The target is a DUF4158 domain-containing protein from Gammaproteobacteria.

Target sequence: MPIDFLTEEQKQNYGRYAAEPNEVQLSRYFILDENDLIFIAQRRGDQNRLGIALQLTSVRFLGAFLPDLALVPHNVQTFVATQLSISRTDILAEYAKREPTRWEHYAQIKKYGTVANSRW

Starting binder sequence: SQKEKNKKKLEELMQELQGLLNKVQGKDHDLVKEFKKIRKEEDSKKQRKIRPVHLLAVLKYVINNDLKEEDFKALMRVILGIMETMMRMARAD

A model of the two together, with the target as the first chain:
């Protein structure tokens, strides 16, 4: 019997940041390893690389994809962008303009997670 | 003025990072020496230019070593502060 629904309160809190991750949480969930970097590098454009990297690490931390990356705390955006050598996080506005791109990234992350044996 | 404040903040954070790395250097390979060499070269040119790759090397050191909790938290806070300051400086330019 598939009972896989959430209450309205759980749905509202599921997959969103309640607070900025602390230093331990950043080191545990938001570090990009070599396989992650190879996966991200296959995307074209810094806005797409940053966008998919934020989705990937947010899924690891929250268990769900974010509908809007503006919901990612600034410290997370800075931490992930720096690992990709991206000096601007305001490029995420360009990512948000392309809904089909976001849907493609969800599919690509799901496939990557099953192949790379990543948790999410 | 804001540009000068960011540069001063970055220098303060870099000095703090170096001090913390010196404190934990006993388990360090050559990372602190390489970081110190880069800062010395940038100071002689009167220009501050820490590249993300050097900061990421320090970050990986912090994560991959069993540092005391106190040292880990201090290093991570300073690393995060440097990242934020570098982002502010990039936007201002």

All structures and effects described here are computed predictions, not measurements, and real binding may differ.

Binder L80, on helix 4, rests against target L26 and F79. If you tried L80R, what outcome for predicted binding would you anticipate?

Result: A steep decline, so the starting design remains the template. The mutant cannot be placed reliably on the target, probably because a charged side chain is costly to bury against leucine and phenylalanine.

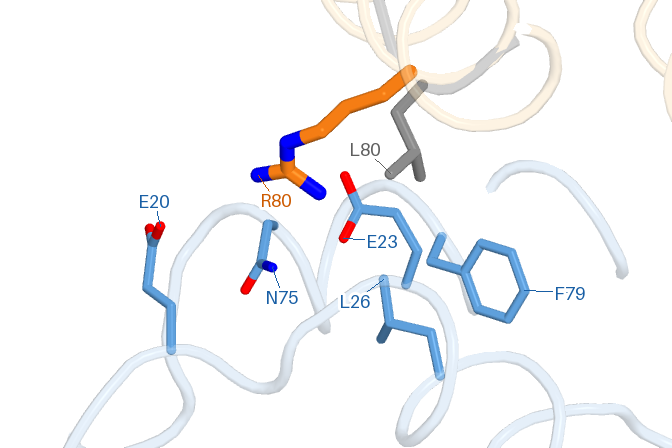
L80R laid onto the template's pose, with the old side chain gray, the new one orange and target E20, E23, L26, N75 and F79 blue. The close-ups each come from a single predicted structure, whose polar contacts are dashed; some don't hold up in repeat predictions, and the text doesn't count them.

Binder R91, near the end of helix 4, only grazes target D90. Is R91F expected to harm or help the complex?

Result: Neither; it is roughly neutral and is not kept. F91 leans on target R88 while binder M87 loses target A81, so gain and loss may cancel.

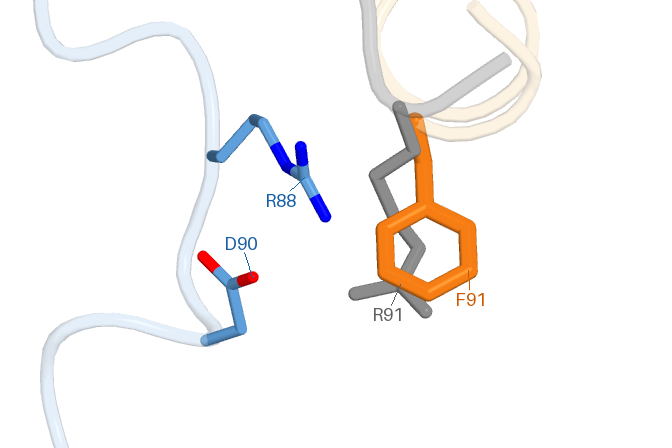
R91F beside target R88 and D90.

Binder F72, on helix 4, lies against target E23 and V24. Can you tell whether F72L compromises predicted binding?

Result: It does, and the template stays. No dependable binding arrangement emerges. In this template, the smaller leucine may cover too little surface to steady the complex.

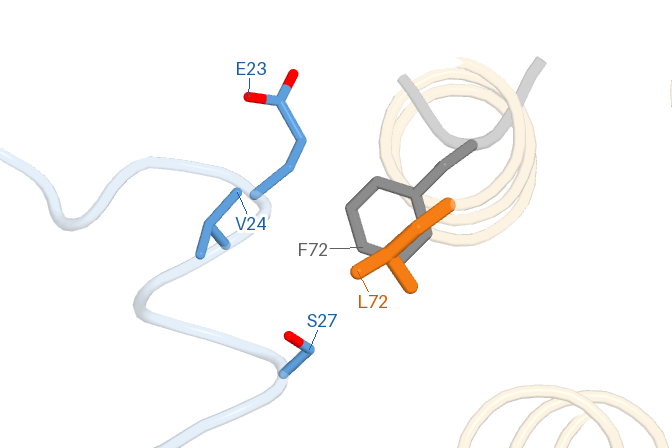
F72L with target E23, V24 and S27.

Binder L55, on helix 3, makes only glancing contact with target T82. Does L55M improve modelled binding?

Result: No, it makes it worse, and L55 is retained. The mutant's placement is uncertain, and leucine's marginal contact does not explain the decline.

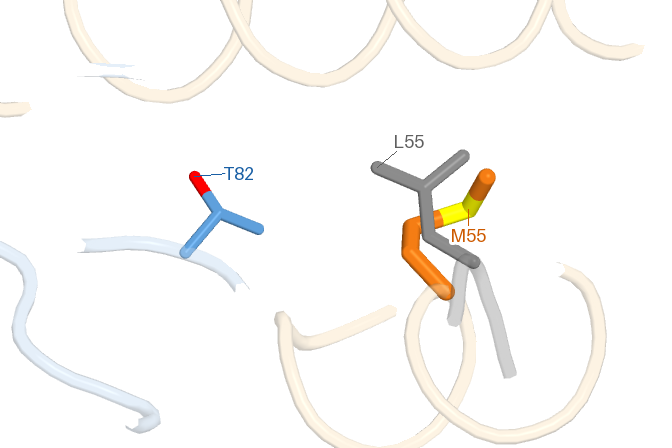
L55M next to target T82.

Binder L59, on helix 3, nestles against target I31 and F79. What would you anticipate for computed binding with L59M?

Result: A decline, so the template keeps L59. The mutant has no well-defined docking position. Methionine is also hydrophobic, which suggests that leucine's branched shape matters here.

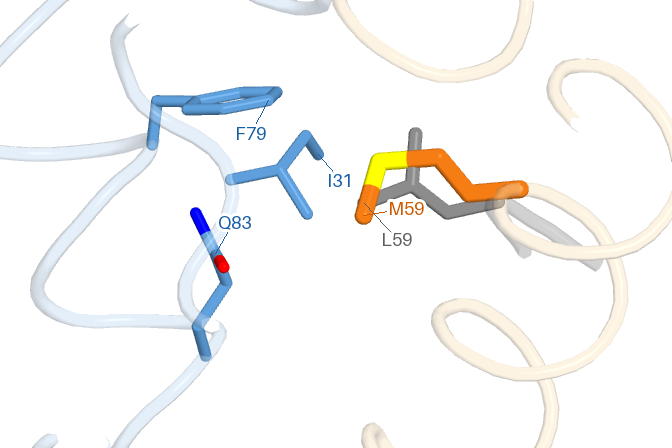
L59M among target I31, F79 and Q83.

While binder L59 meets target I31 and F79, binder M87 on helix 4 touches target T78, A81 and S87. Is L59G+M87F harmful or helpful to the predicted complex?

Result: Very harmful, and neither mutation is kept. No trustworthy complex is obtained. Glycine removes a hydrophobic side chain and can loosen a helix, while phenylalanine may crowd its site, but their effects cannot be separated.

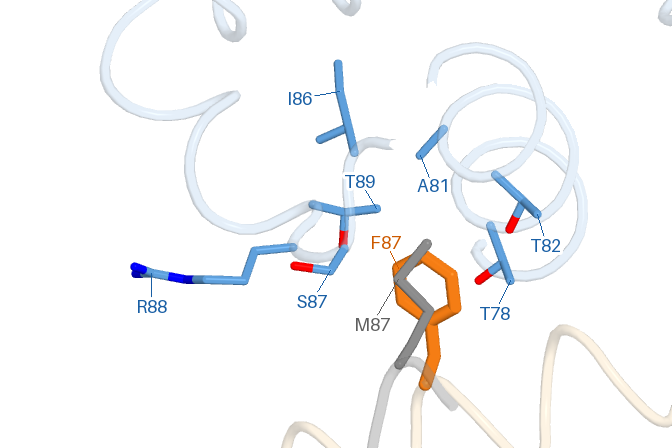
M87F with target T78, A81, T82 and I86 through T89.

On helix 4, binder M83 sits against target F79 and T82, a turn from where binder M87 meets target T78, A81 and S87. Does M83Q+M87N compromise predicted binding?

Result: Yes, severely, and both methionines stay. The binder's position becomes uncertain. Polar amides probably substitute poorly for nonpolar packing, though neither mutation can be blamed individually.

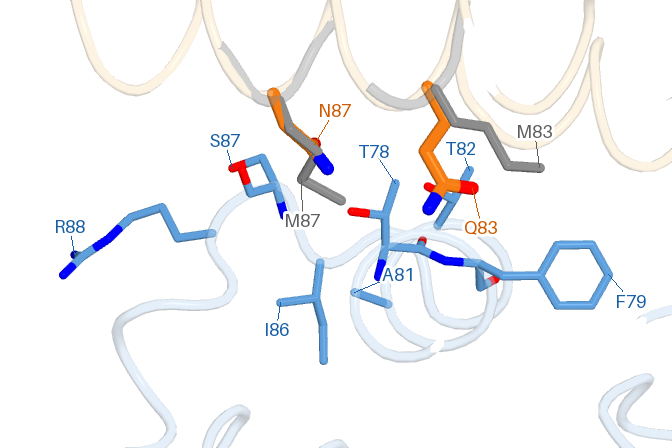
M83Q+M87N laid onto the template's pose, near target T78, F79, A81, T82 and S87.

Binder L56, on helix 3, contacts target T82 and Q83. Does L56R improve predicted binding?

Result: Yes, greatly, and this mutant becomes the template. R56 packs against target L37 and Q83 and hydrogen bonds to the Q83 backbone. Elsewhere, binder P52, L59 and M76 gain contact with target S85, Q83 and S27, respectively, while binder M87 loses target A81. Arginine probably suits the site because its long stem preserves packing while its tip can donate a hydrogen bond to a backbone carbonyl.

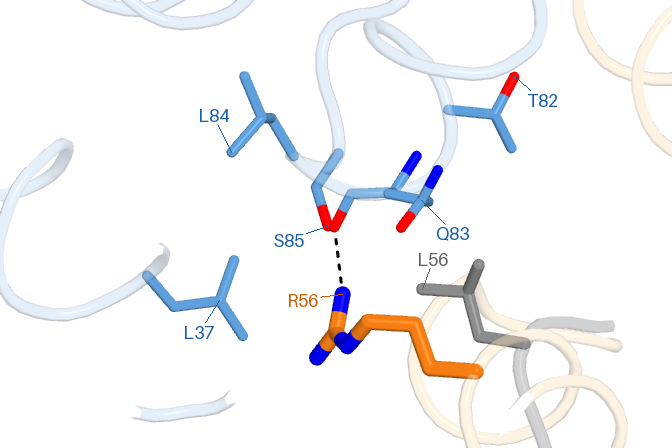
L56R with target L37 and T82 through S85.

In this template, binder M87 lies against target T78 and S87. If you tried M87Q, how would you expect modelled binding to respond?

Result: It falls sharply, so M87 stays. Q87 keeps those contacts and adds hydrogen bonds to target T82 and the backbone of target I86, while binder E84 loses its bond to target T78. The new bonds may not repay the cost of stripping water from an amide, suggesting that the site prefers a nonpolar chain.

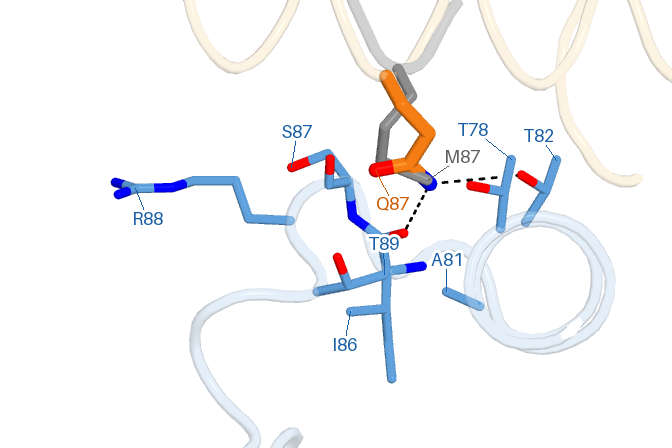
M87Q surrounded by target T78, A81, T82, I86 and S87.

Binder E84, on helix 4, hydrogen bonds to target H74 and T78. Is E84S predicted to be harmful or helpful?

Result: Harmful, and the template is unchanged. S84 scarcely reaches target T78, and binder R77 loses its packing and salt bridge with target E23. Serine seems too short to engage this polar patch.

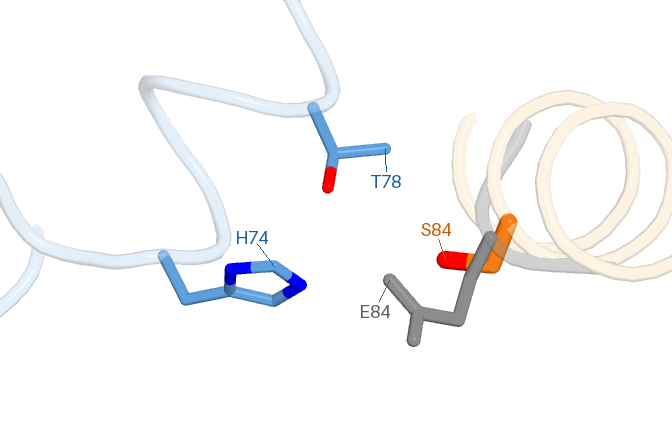
E84S facing target H74 and T78.

Binder I63, on helix 3, presses against target I31. Would you say I63S compromises computed binding?

Result: No, it is essentially intact, though the mutation is not adopted. S63 only brushes target I31. The salt bridge from binder R77 to target E23 disappears, as does the hydrogen bond from binder E84 to target T78. Neither these links nor isoleucine's bulk appears essential.

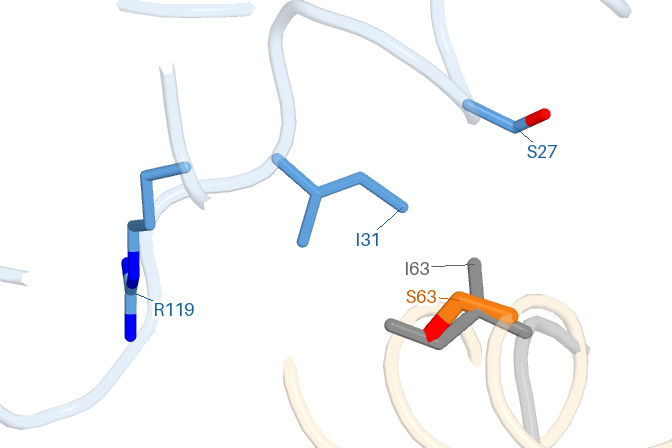
I63S near target S27, I31 and R119.

Binder F35, on helix 2, has no lasting contact with the target, whereas binder I63 touches target I31. Does F35I+I63K improve predicted binding?

Result: Yes, and both mutations enter the template. I35 remains off the interface and K63 still meets target I31, while binder E84 loses its hydrogen bonds to target H74 and T78. These contacts do not explain the gain. Lysine may complement the nearby acidic target D33, or I35 may adjust the binder's fold, but neither can be credited alone.

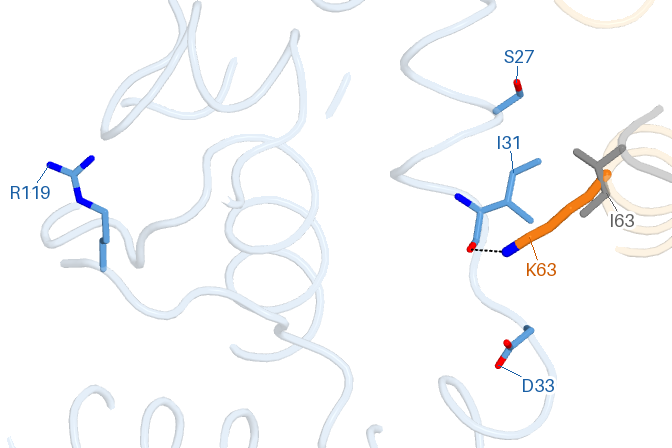
I63K near target S27, I31, D33 and R119.

Binder P52, on helix 3, touches target S85. What outcome for modelled binding would you anticipate from P52V?

Result: An improvement, which is carried into the template. V52 contacts target T82 and Q83 as well as S85. Binder E84 regains its hydrogen bond to target H74, and binder M86 and A90 settle against target T82 and S87, respectively. Valine's compact branch probably fits this surface, and replacing proline may also let the helix sit more favorably.

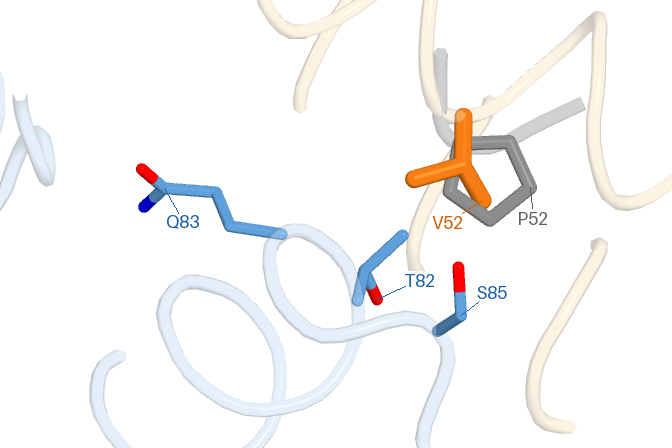
P52V with target T82, Q83 and S85.

Binder L80 still rests on target L26 and F79. Is L80F harmful or helpful to the computed complex?

Result: Neither, so L80 stays. F80 keeps target F79 and trades target L26 for N75 and T78. Binder V52 loses target Q83, and binder E84 loses its bond to target H74. Taken with L80R, this suggests that the site tolerates hydrophobic bulk far better than positive charge.

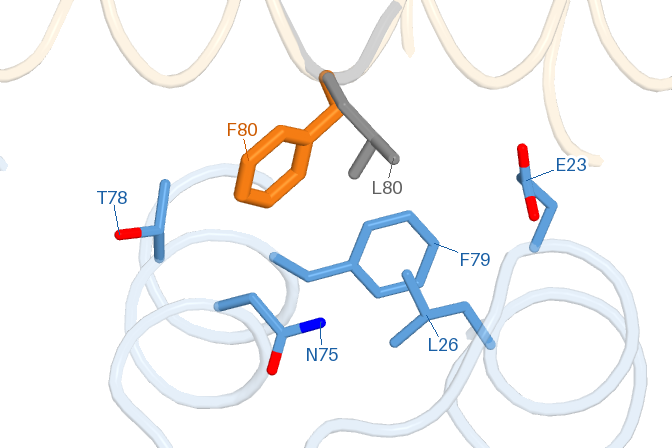
L80F among target E23, L26, N75, T78 and F79.

Binder N22, on helix 1, makes no consistent target contact, while binder F72 now covers target E23, V24 and S27. Is N22E+F72L expected to compromise binding?

Result: No, predicted binding holds about level, and the template stays. L72 retains target V24 and S27. Binder K73 and M76 pick up target V24 and L26, respectively, and binder E84 bonds to target T78. Meanwhile, binder V52, R56 and M86 lose target Q83, L37 and T82, in that order. F72L alone hurts the starting design, so the improved interface may now absorb it, although a contribution from N22E cannot be excluded.

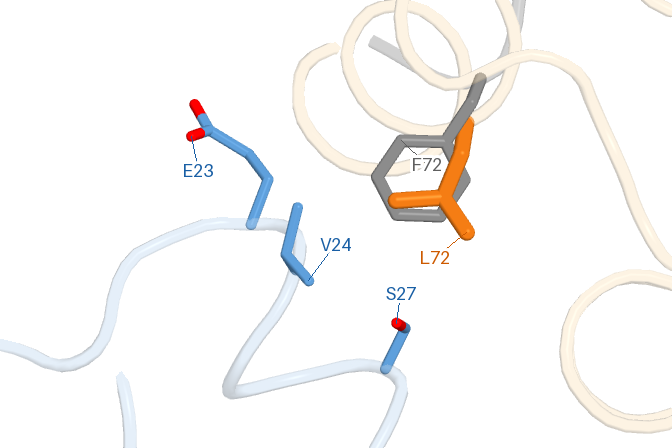
F72L alongside target E23, V24 and S27.

Binder R48, on helix 3, just skims target I86 and S87. Does R48E improve predicted binding?

Result: No, it is roughly neutral and is not kept. E48 has no persistent target contact, binder V52 loses target S85, and binder M86 loses target T82. Tolerance of a charge reversal suggests that this peripheral position contributes little.

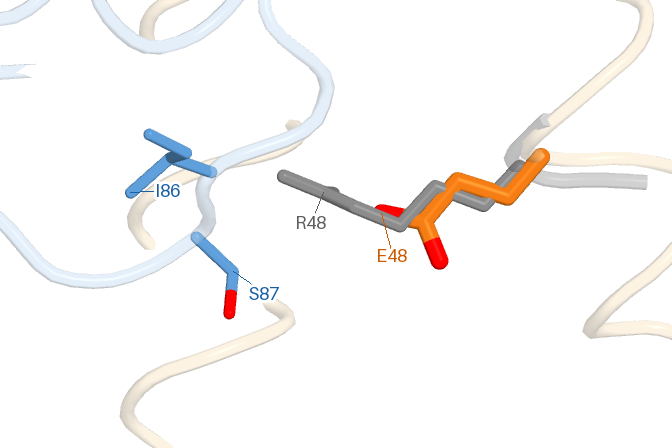
R48E with target I86 and S87.

Binder V52 fits against target T82, Q83 and S85. If you tried V52L, what would happen to computed binding?

Result: It declines, and V52 is retained. L52 touches only target S85. Binder R56 gains a hydrogen bond to target S85 but loses target L37, and binder M86 and A90 part from target T82 and S87. The longer leucine probably fits less snugly and disturbs the neighboring packing.

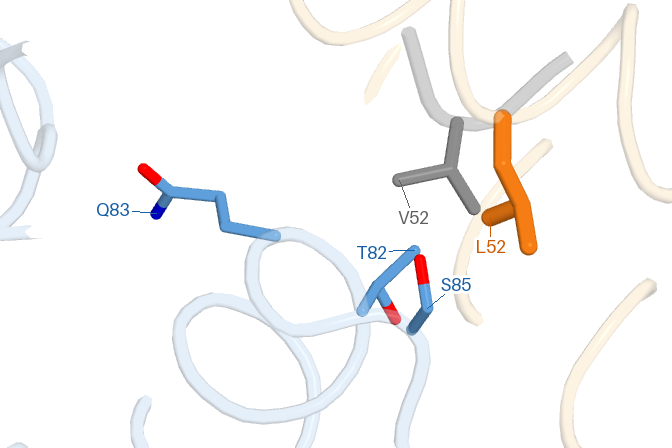
V52L beside target T82, Q83 and S85.

The best design overall carries F35I+P52V+L56R+I63K. Its interface is modelled with confidence, and it is predicted to bind far better than the starting design.

Final binder sequence: SQKEKNKKKLEELMQELQGLLNKVQGKDHDLVKEIKKIRKEEDSKKQRKIRVVHLRAVLKYVKNNDLKEEDFKALMRVILGIMETMMRMARAD

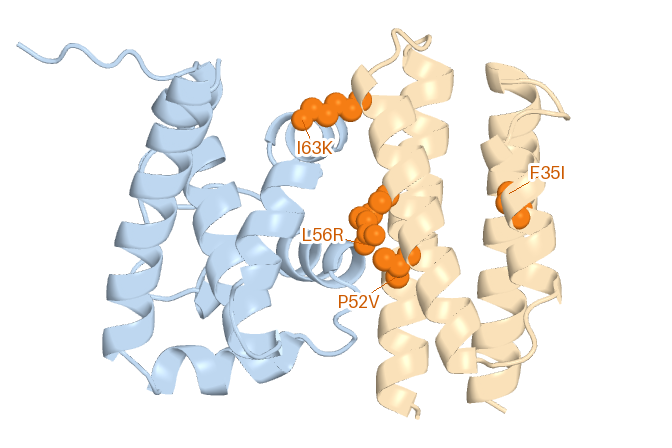
The whole final complex, with the target pale blue, the binder pale orange and the side chains of F35I+P52V+L56R+I63K as orange spheres.

The predictions favor a binder whose helices 3 and 4 present a hydrophobic center, with L59, L80 and M83 around target F79 and M87 against target T78 and S87. Binder position 59 prefers leucine to methionine, position 80 accepts leucine or phenylalanine, and position 87 does best with methionine among the residues tried. Beside this center, the predictions favor binder R56, which reaches target L37 and the Q83 backbone, and a compact valine at 52. Glutamate is preferred to serine at binder position 84, facing target H74.

Binder F72 and M76 cover the region around target E23 and S27, with leucine at 72 tolerated only in the improved template alongside N22E. Binder positions 48, 63 and 91 appear more forgiving, and K63 is favored in combination with I35. The changes to avoid in the binder, as modelled, are arginine at 80, polar amides at 87 or at 83 and 87 together, methionine at 55 or 59, leucine at 52, serine at 84, and L59G+M87F.